The target is 2-amino-4-hydroxy-6-hydroxymethyldihydropteridine pyrophosphokinase from Gammaproteobacteria.

Target sequence: MTRAFIGLGSNQGDSHELLDRALAELAELPRSVLVRCSPRYWTAPVGDADQPEFLNAVAELDTALEPLELLGRMQRIENDLGRARDPDRRWGPRTIDLDLLLFGHAVIRHADLVVPHPRMARRAFVLKPLADLVPRLEVPGLARVVELLDALDAGGVRCAQPDASEKGA

Starting nanobody, numbered sequentially along the chain: EVQLVESGGGLVQAGESLRLSCAASGSISRIREAGWYRQPPGKQREGVAAIYIDGTTDYAESVKGRFAISKANAKNTVYLQMNSLRPEDTAVYYCKVVDFQESYWGQGTQVTVSS

Predicted starting complex, target first:
Amino acid sequence: MTRAFIGLGSNQGDSHELLDRALAELAELPRSVLVRCSPRYWTAPVGDADQPEFLNAVAELDTALEPLELLGRMQRIENDLGRARDPDRRWGPRTIDLDLLLFGHAVIRHADLVVPHPRMARRAFVLKPLADLVPRLEVPGLARVVELLDALDAGGVRCAQPDASEKGA
Amino acid sequence: EVQLVESGGGLVQAGESLRLSCAASGSISRIREAGWYRQPPGKQREGVAAIYIDGTTDYAESVKGRFAISKANAKNTVYLQMNSLRPEDTAVYYCKVVDFQESYWGQGTQVTVSS
């Protein structure tokens, strides 16, 4: 069994429901156990500001699947949860994104997968929820999650609660 | 972070073909999703073609059957094959690439189709 961490993101439709559905699907993966999911956060889009905010969380999974097989099953979950193709928005945003962030202590450099994700150390939308789960975990070749988060401006990341408490605002 | 370099634009005659390329470089894991957009003179940017993580594609009706989008993950490159070009295809063409819920845009490449 290898401890994997999966980033979840949604900026279309009912994002809370989509994250719920994605977590249920992850819990049903063969030879895998969904250990925990982090609290959820609303985050500002990076790059293209014309998108809605993302709802982000991190799932902790114990798995006997190989990294590329896990990735393939994650892709099937993304497809099954629906890319609704509206004729008026034919290349519209995805309803759910799943990203393999970490796979035990592995460093993977494959054409279809780079782990640890090469930008995760500079993204609060991953580091904040990851720190809620494993603040002292060493990201291979870098530092502990909490150290990476502390070095970062976490502006634009806020708790997904009715009160507007926001970290780094 | 991630930079996109577009190439392959230019001036062509109606009925001819062009192939646009968009090479992504920097800290990229994979091209999750990519698209081509265009901005005709004096008009708003509009979608032309998209390719998704599962390899499925989508096209604007005005280009369906004439244009083909593809990607080569090993090269982090997205292509747009444009066949049977028409004067109304004249525009600045922009590449968009998605990785890690982040969108990146190219600088644009001019395509001009003369009659």
């Amino acid at each position: 069994m290898t401890r994997a961490f999966i980033g979840l993101g949604s900026n279309q439709g009912d994002s809370h429901e989509l994250l719920d559905r994605a977590l249920a699907e992850l819990a049903e993966l063969p030879r895998s156990v969904l250990v925990r999911c982090s609290p959820r956060y609303w985050t500002a889009p990076v790059g293209d500001a014309d998108q809605p905010e993302f709802l982000n969380a991190v799932a902790e999974l114990d798995t006997a699947l190989e990294p590329l097989e896990l990735l393939g099953r994650m892709q099937r979950i993304e497809n099954d949860l629906g890319r609704a193709r509206d004729p008026d928005r034919r290349w519209g945003p995805r309803t759910i994104d799943l990203d393999l962030l970490l796979f035990g202590h592995a460093v993977i450099r494959h054409a279809d997968l780079v782990v640890p994700h090469p930008r995760m150390a500079r993204r609060a939308f991953v580091l904040k929820p990851l720190a809620d789960l494993v603040p002292r975990l060493e990201v291979p070749g870098l530092a502990r999650v909490v150290e990476l988060l502390d070095a970062l401006d976490a502006g634009g990341v806020r708790c997904a609660q009715p009160d507007a408490s926001e970290k780094g605002a | 972070e991630v930079q996109l370099v577009e190439s392959g634009g230019g001036l062509v005659q109606a009925g001819e073909s062009l192939r646009l390329s968009c090479a992504a470089s920097g800290s990229i894991s994979r091209i999750r999703e990519a698209g081509w957009y265009r901005q005709p003179p004096g008009k708003q940017r509009e979608g032309v073609a998209a390719i998704y993580i599962d390899g499925t594609t989508d096209y604007a009706e005005s280009v369906k059957g004439r244009f083909a989008i593809s990607k080569a993950n090993a090269k982090n490159t997205v292509y747009l094959q444009m066949n049977s070009l028409r004067p109304e295809d004249t525009a600045v063409y922009y590449c968009k690439v998605v990785d890690f819920q982040e969108s990146y845009w190219g600088q644009g490449t001019q395509v001009t189709v003369s009659s």

All structures and outcomes here were computed, and none was measured experimentally.

In the first step, the S27->G, R32->Y, Y52->W and V98->A variant was predicted to engage the target far less strongly than the starting baseline. No reliable pose emerged. The binder's R32, in CDR1, had formed salt bridges with target E78, D97 and D99, which tyrosine cannot do, but the other swaps may have mattered as much.

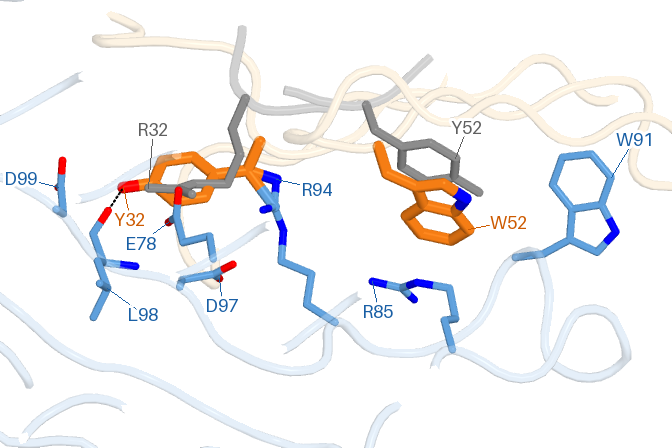
R32->Y and Y52->W near target E78, W91, R94 and D97, with old side chains gray, new ones orange and target residues blue. Here and below, any dashes link polar atoms that lie close in one sampled model; the description keeps to bonds found in a majority of the models.

Calculations indicated that D54->N with D99->S strongly disfavored complex formation, leaving the pose uncertain. The binder's D54 had rested against target N79. Its D99, in CDR3, had hydrogen-bonded to target H117 and formed a salt bridge with R119, so losing that charge was a plausible cause.

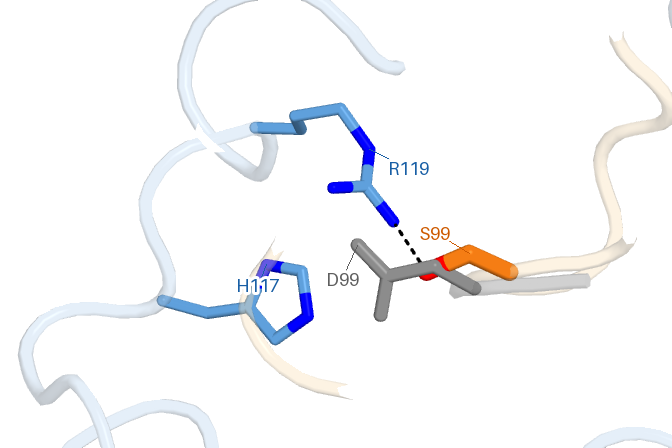
D99->S beside target H117 and R119.

Introducing R30->Y, D58->E, D99->T and Y104->H brought a steep decline in predicted binding and no dependable structure. The binder's R30 had lain against target L71 and D112, and its D58 against R90. The other swaps replaced residues that held target R119, again removing the charge at binder position 99.

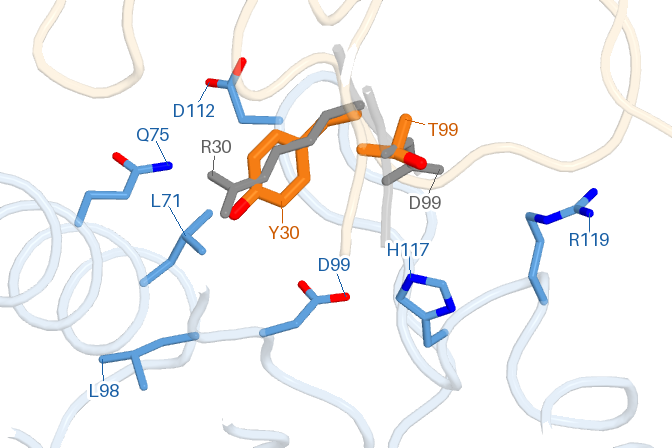
R30->Y and D99->T with target L71, D112, H117 and R119.

With E33->D and Y59->N, the modelled complex was less stable. The binder's shorter D33 kept the salt bridge to target R94, while its N59, in CDR2, lost the backbone hydrogen bond to target R90. Farther away, binder E1 let go of target R123 and binder S27 of R119, so the cost may have been indirect.

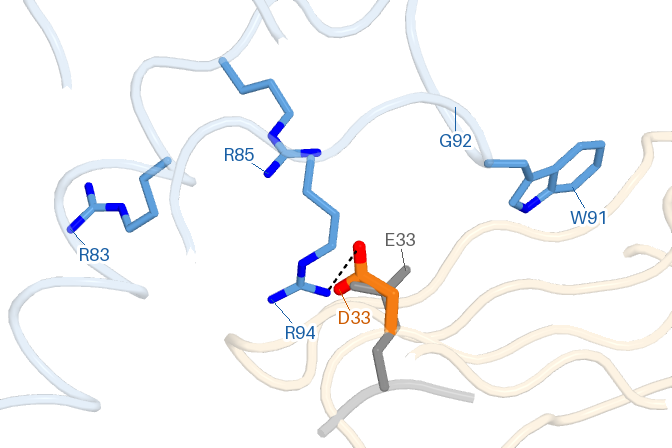
E33->D near target R83, W91 and R94.

The F100->N and Q101->M variant was expected to engage the target far more weakly, and could not be placed with confidence. The binder's F100 had nestled among target L101, H117, M120, F125 and V126, a largely nonpolar pocket that asparagine would probably fill poorly. Methionine also lacked the amide with which binder Q101 had hydrogen-bonded to target N56.

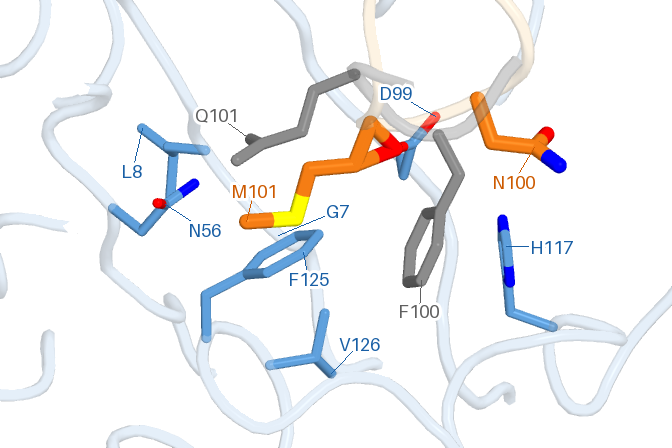
F100->N and Q101->M among target N56, H117, F125 and V126.

According to the calculations, R32->H, Y52->E, I53->E and D99->E together heavily disfavored the complex. With no trustworthy pose, the cause stayed unclear. The swaps removed the arginine that paired with target E78, D97 and D99, added acids where CDR2 had met target R85 and Q75, and lengthened the side chain holding target R119.

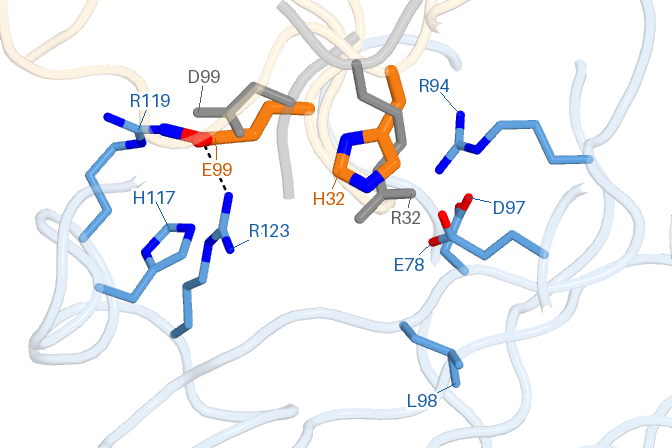
R32->H and D99->E near target E78, D97, H117 and R119.

Swapping in T56->S and Y59->F produced no real shift in predicted binding. Binder position 56 went from no stable contact to grazing target R85. F59 lost the backbone hydrogen bond to target R90, and the salt bridge from binder E33 to target R94 also went, suggesting that neither was essential here.

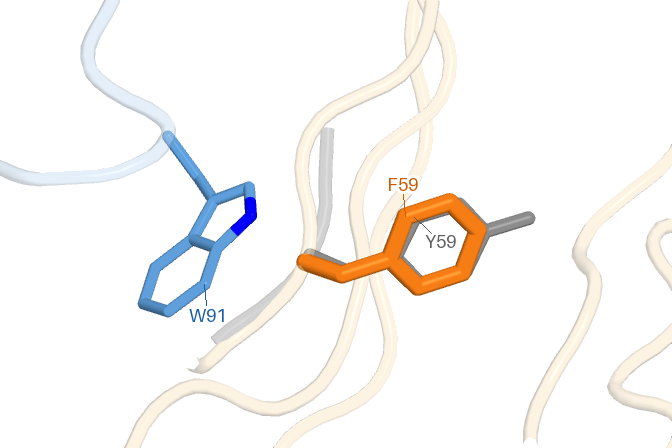
Y59->F beside target W91.

Given Y52->R and I53->V, the complex was predicted to be about as stable as before, so the baseline stayed. The binder's R52 kept the hydrogen bond to the backbone of target R90, and V53 leaned on target Q75 as isoleucine had. Binder D58 gained a salt bridge with target R90, perhaps offset by lost packing at target P118 and R119.

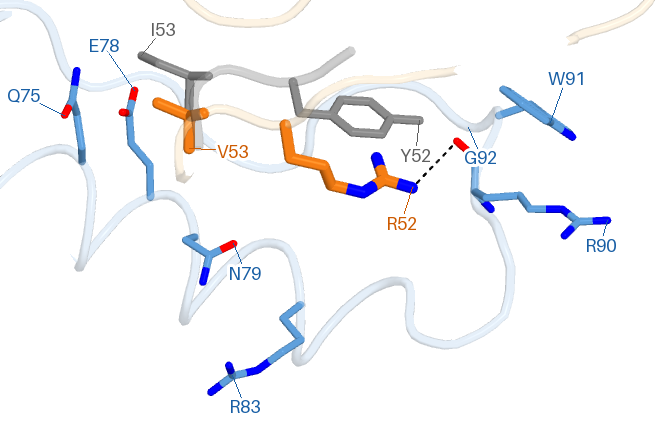
I53->V and Y52->R near target Q75, R83, R90 and W91.

The I28->V and D99->T variant engaged the target far less strongly in the model, with no convincing pose. The binder's I28 had only brushed target V114, P118 and R119, and valine was a conservative replacement. That left the broken salt bridge between binder D99 and target R119 as the likelier explanation.

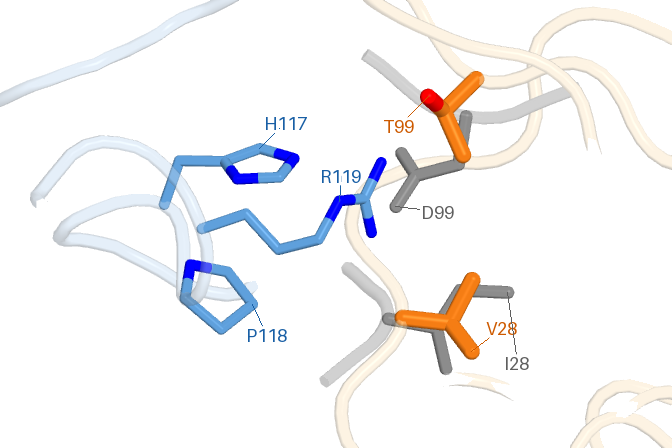
D99->T and I28->V laid onto the baseline's pose, with target H117, P118 and R119.

Calculations showed E33->D, Y52->F, I53->L and D54->P favoring complex formation, and this design became the baseline. The binder's D33 now formed salt bridges with both R83 and R94 of the target. F52 traded its contacts with target R85 and R90 for packing on R83 and W91, good partners for an aromatic ring. L53 stayed on target Q75, P54 drew away from N79, and binder D58 moved onto target W91. Since E33->D had earlier appeared in a poorer variant, any benefit from it probably depended on the accompanying swaps.

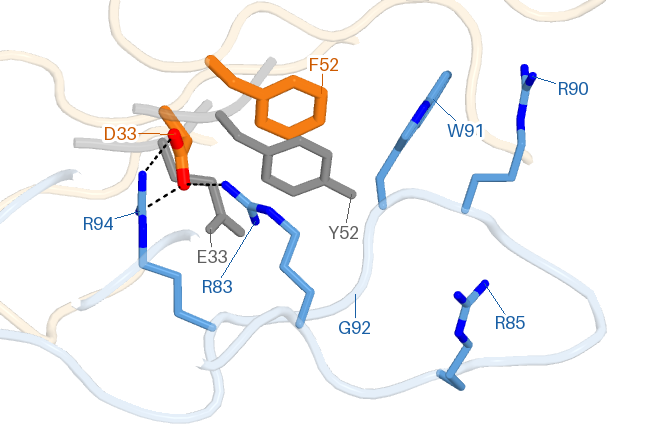
Y52->F and E33->D with target R83, W91 and R94.

Adding S27->P, L53->V, Y59->F and D99->E led to a large drop in predicted binding. The binder's P27 lost serine's hydrogen bond to target R122, V53 still met target Q75, and F59 lost the backbone bond to target R90. E99 kept the salt bridge to target R119 but not the backbone hydrogen bond, and neighboring F100 slid from target L101 and H117 toward G7 and L8. The valine and phenylalanine had been tolerated earlier, which pointed toward binder positions 27 and 99.

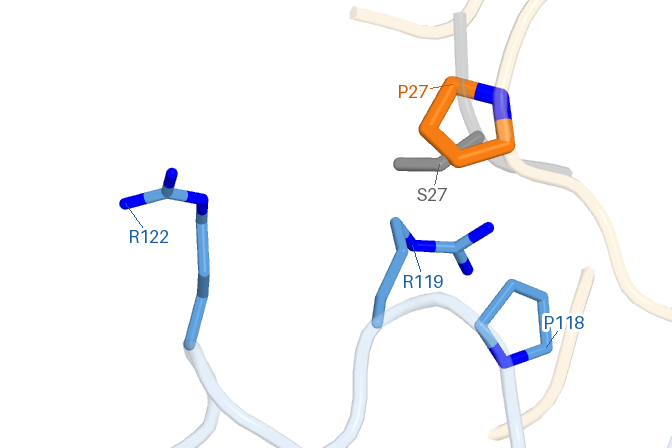
S27->P beside target P118, R119 and R122.

With S27->Y and Y104->F, the computed complex was much less stable. The binder's Y27 gave up the hydrogen bond to target R122 and the packing against R119, while F104 lost touch with target G47. Binder D99 also lost its backbone bond to target R119, suggesting that a bulky ring at position 27 may have disturbed the grip on this loop.

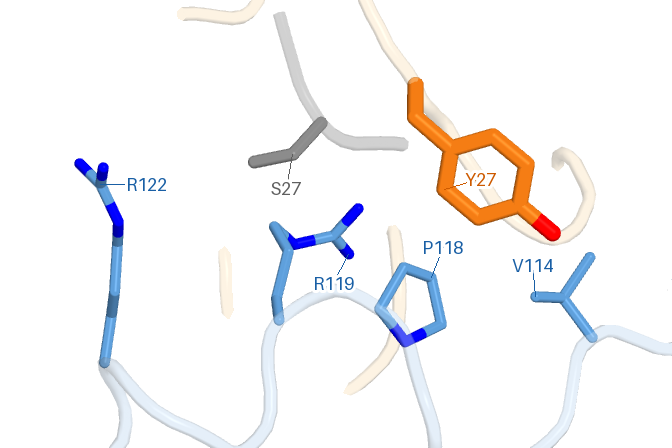
S27->Y near target V114, P118, R119 and R122.

The D33->Q and Q101->N variant was predicted to engage the target less strongly than the baseline. The binder's neutral Q33 lost the salt bridges to target R83 and R94. Its N101 kept target F54, N56 and F125 and added hydrogen bonds to T43 and V46, but the whole pose shifted. Those new bonds apparently did not make up for the lost charge pairing or the displacement.

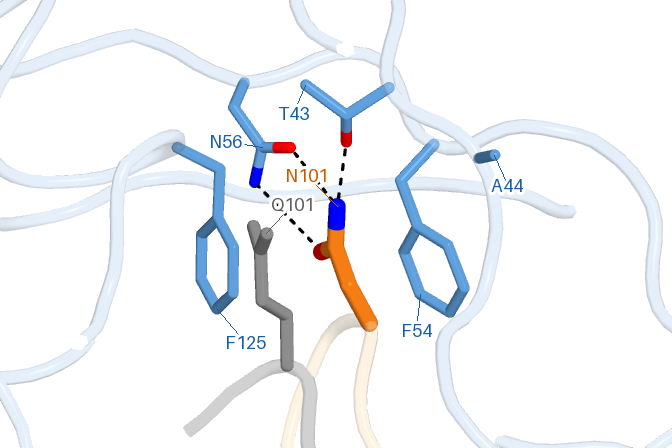
Q101->N, with the old binder laid onto the new pose, near target T43, F54, N56 and F125.

Calculations indicated that R32->Q with L53->E favored the complex, and both were carried into a new baseline. The binder's R32 had paired with target E78, D97 and D99, but beside the like-charged R94. Q32 hydrogen-bonded to target R94 and D99 instead, plausibly suiting this mixed-charge patch better. Binder E53 kept the packing on target Q75 and added hydrogen bonds to Q75 and, through its backbone, N79, despite the nearby acidic E78. Neither swap was tried alone, but the result argued against the arginine's salt bridges being indispensable.

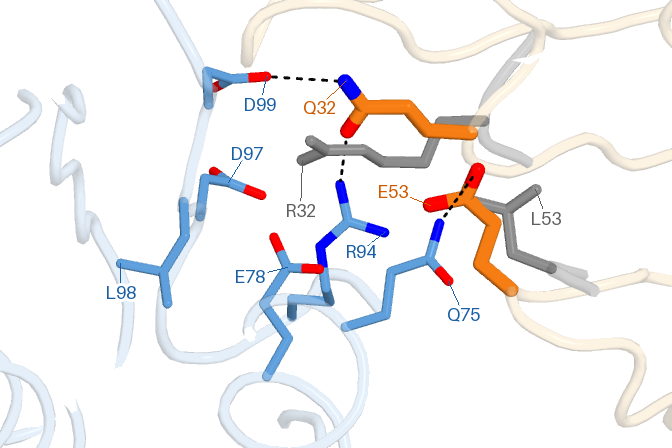
R32->Q and L53->E with target Q75, E78, R94 and D99.

Introducing F52->E, P54->D, D99->E and S103->T gave a sharp fall in predicted binding. The binder's E52 gained a salt bridge to target R83 but left W91, while D54 hydrogen-bonded to target N79 and T103 to the backbone of target V46. E99 again lost the backbone bond to target R119, and binder S27 lost target R119 and R122. The added polar contacts seemed poor compensation for the aromatic packing and the hold on that loop.

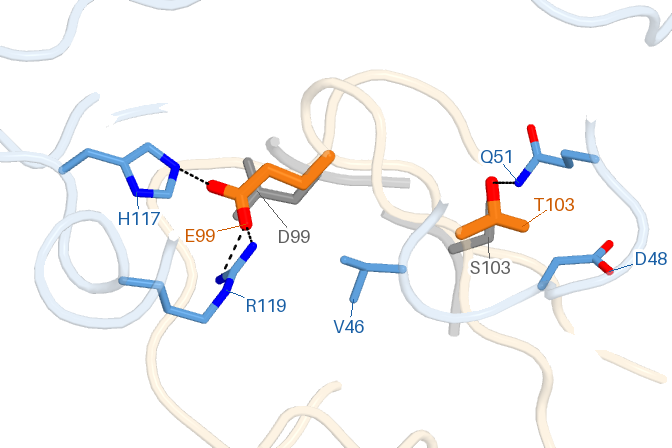
D99->E and S103->T near target V46, D48, H117 and R119.

Once the binder acquired F100->W and E102->G, the predicted complex was far less stable and had no well-defined pose. Tryptophan may have been too large for the pocket around target L101, M120 and V126. Glycine removed binder E102's salt bridges to target R119 and R123 and its packing on V46, which could equally explain the loss.

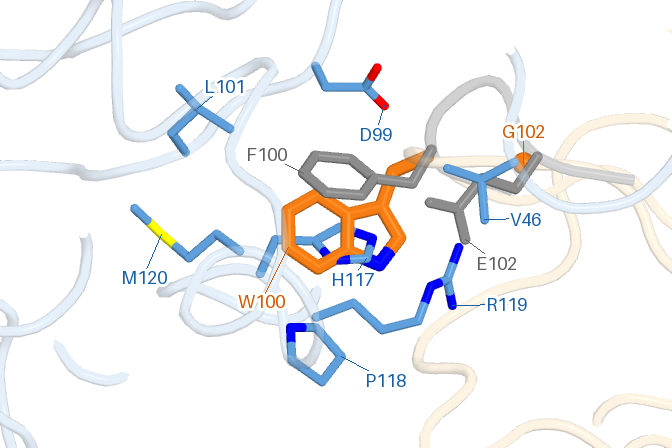
F100->W and E102->G laid onto the baseline's pose, with target V46, L101, R119 and M120.

The best design overall carried R32->Q, E33->D, Y52->F, I53->E and D54->P. Its predicted binding was far better than that of the start, and its interface was modelled with confidence.

Final sequence: EVQLVESGGGLVQAGESLRLSCAASGSISRIQDAGWYRQPPGKQREGVAAIFEPGTTDYAESVKGRFAISKANAKNTVYLQMNSLRPEDTAVYYCKVVDFQESYWGQGTQVTVSS

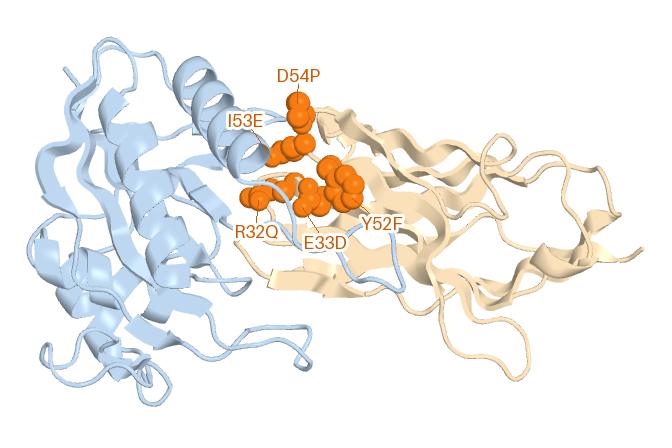
The whole final complex, with the target pale blue, the binder pale orange and side chains that differ from the start as orange spheres.

Although the swaps always came in groups, the predictions favored keeping the binder's CDR3 intact: F100 in the pocket lined by target L101, M120, F125 and V126, Q101 against target F54 and N56, and the acids D99 and E102 on target R119, with E102 also reaching R123. Every variant that replaced binder D99, even with glutamate, fared far worse. In CDR1, they favored a small polar S27 by target R119 and R122, a neutral hydrogen-bonding Q32 between target R94 and D99, and an acidic D33 for target R83 and R94. In CDR2, they favored an aromatic F52 on target R83 and W91 and a polar E53 at target Q75, while position 56 and a phenylalanine at 59 seemed to matter little. The predictions argued against shrinking or enlarging binder F100, removing the acids that faced the target's arginines, and adding polar contacts at the expense of the hold on the target's H117 to R123 loop.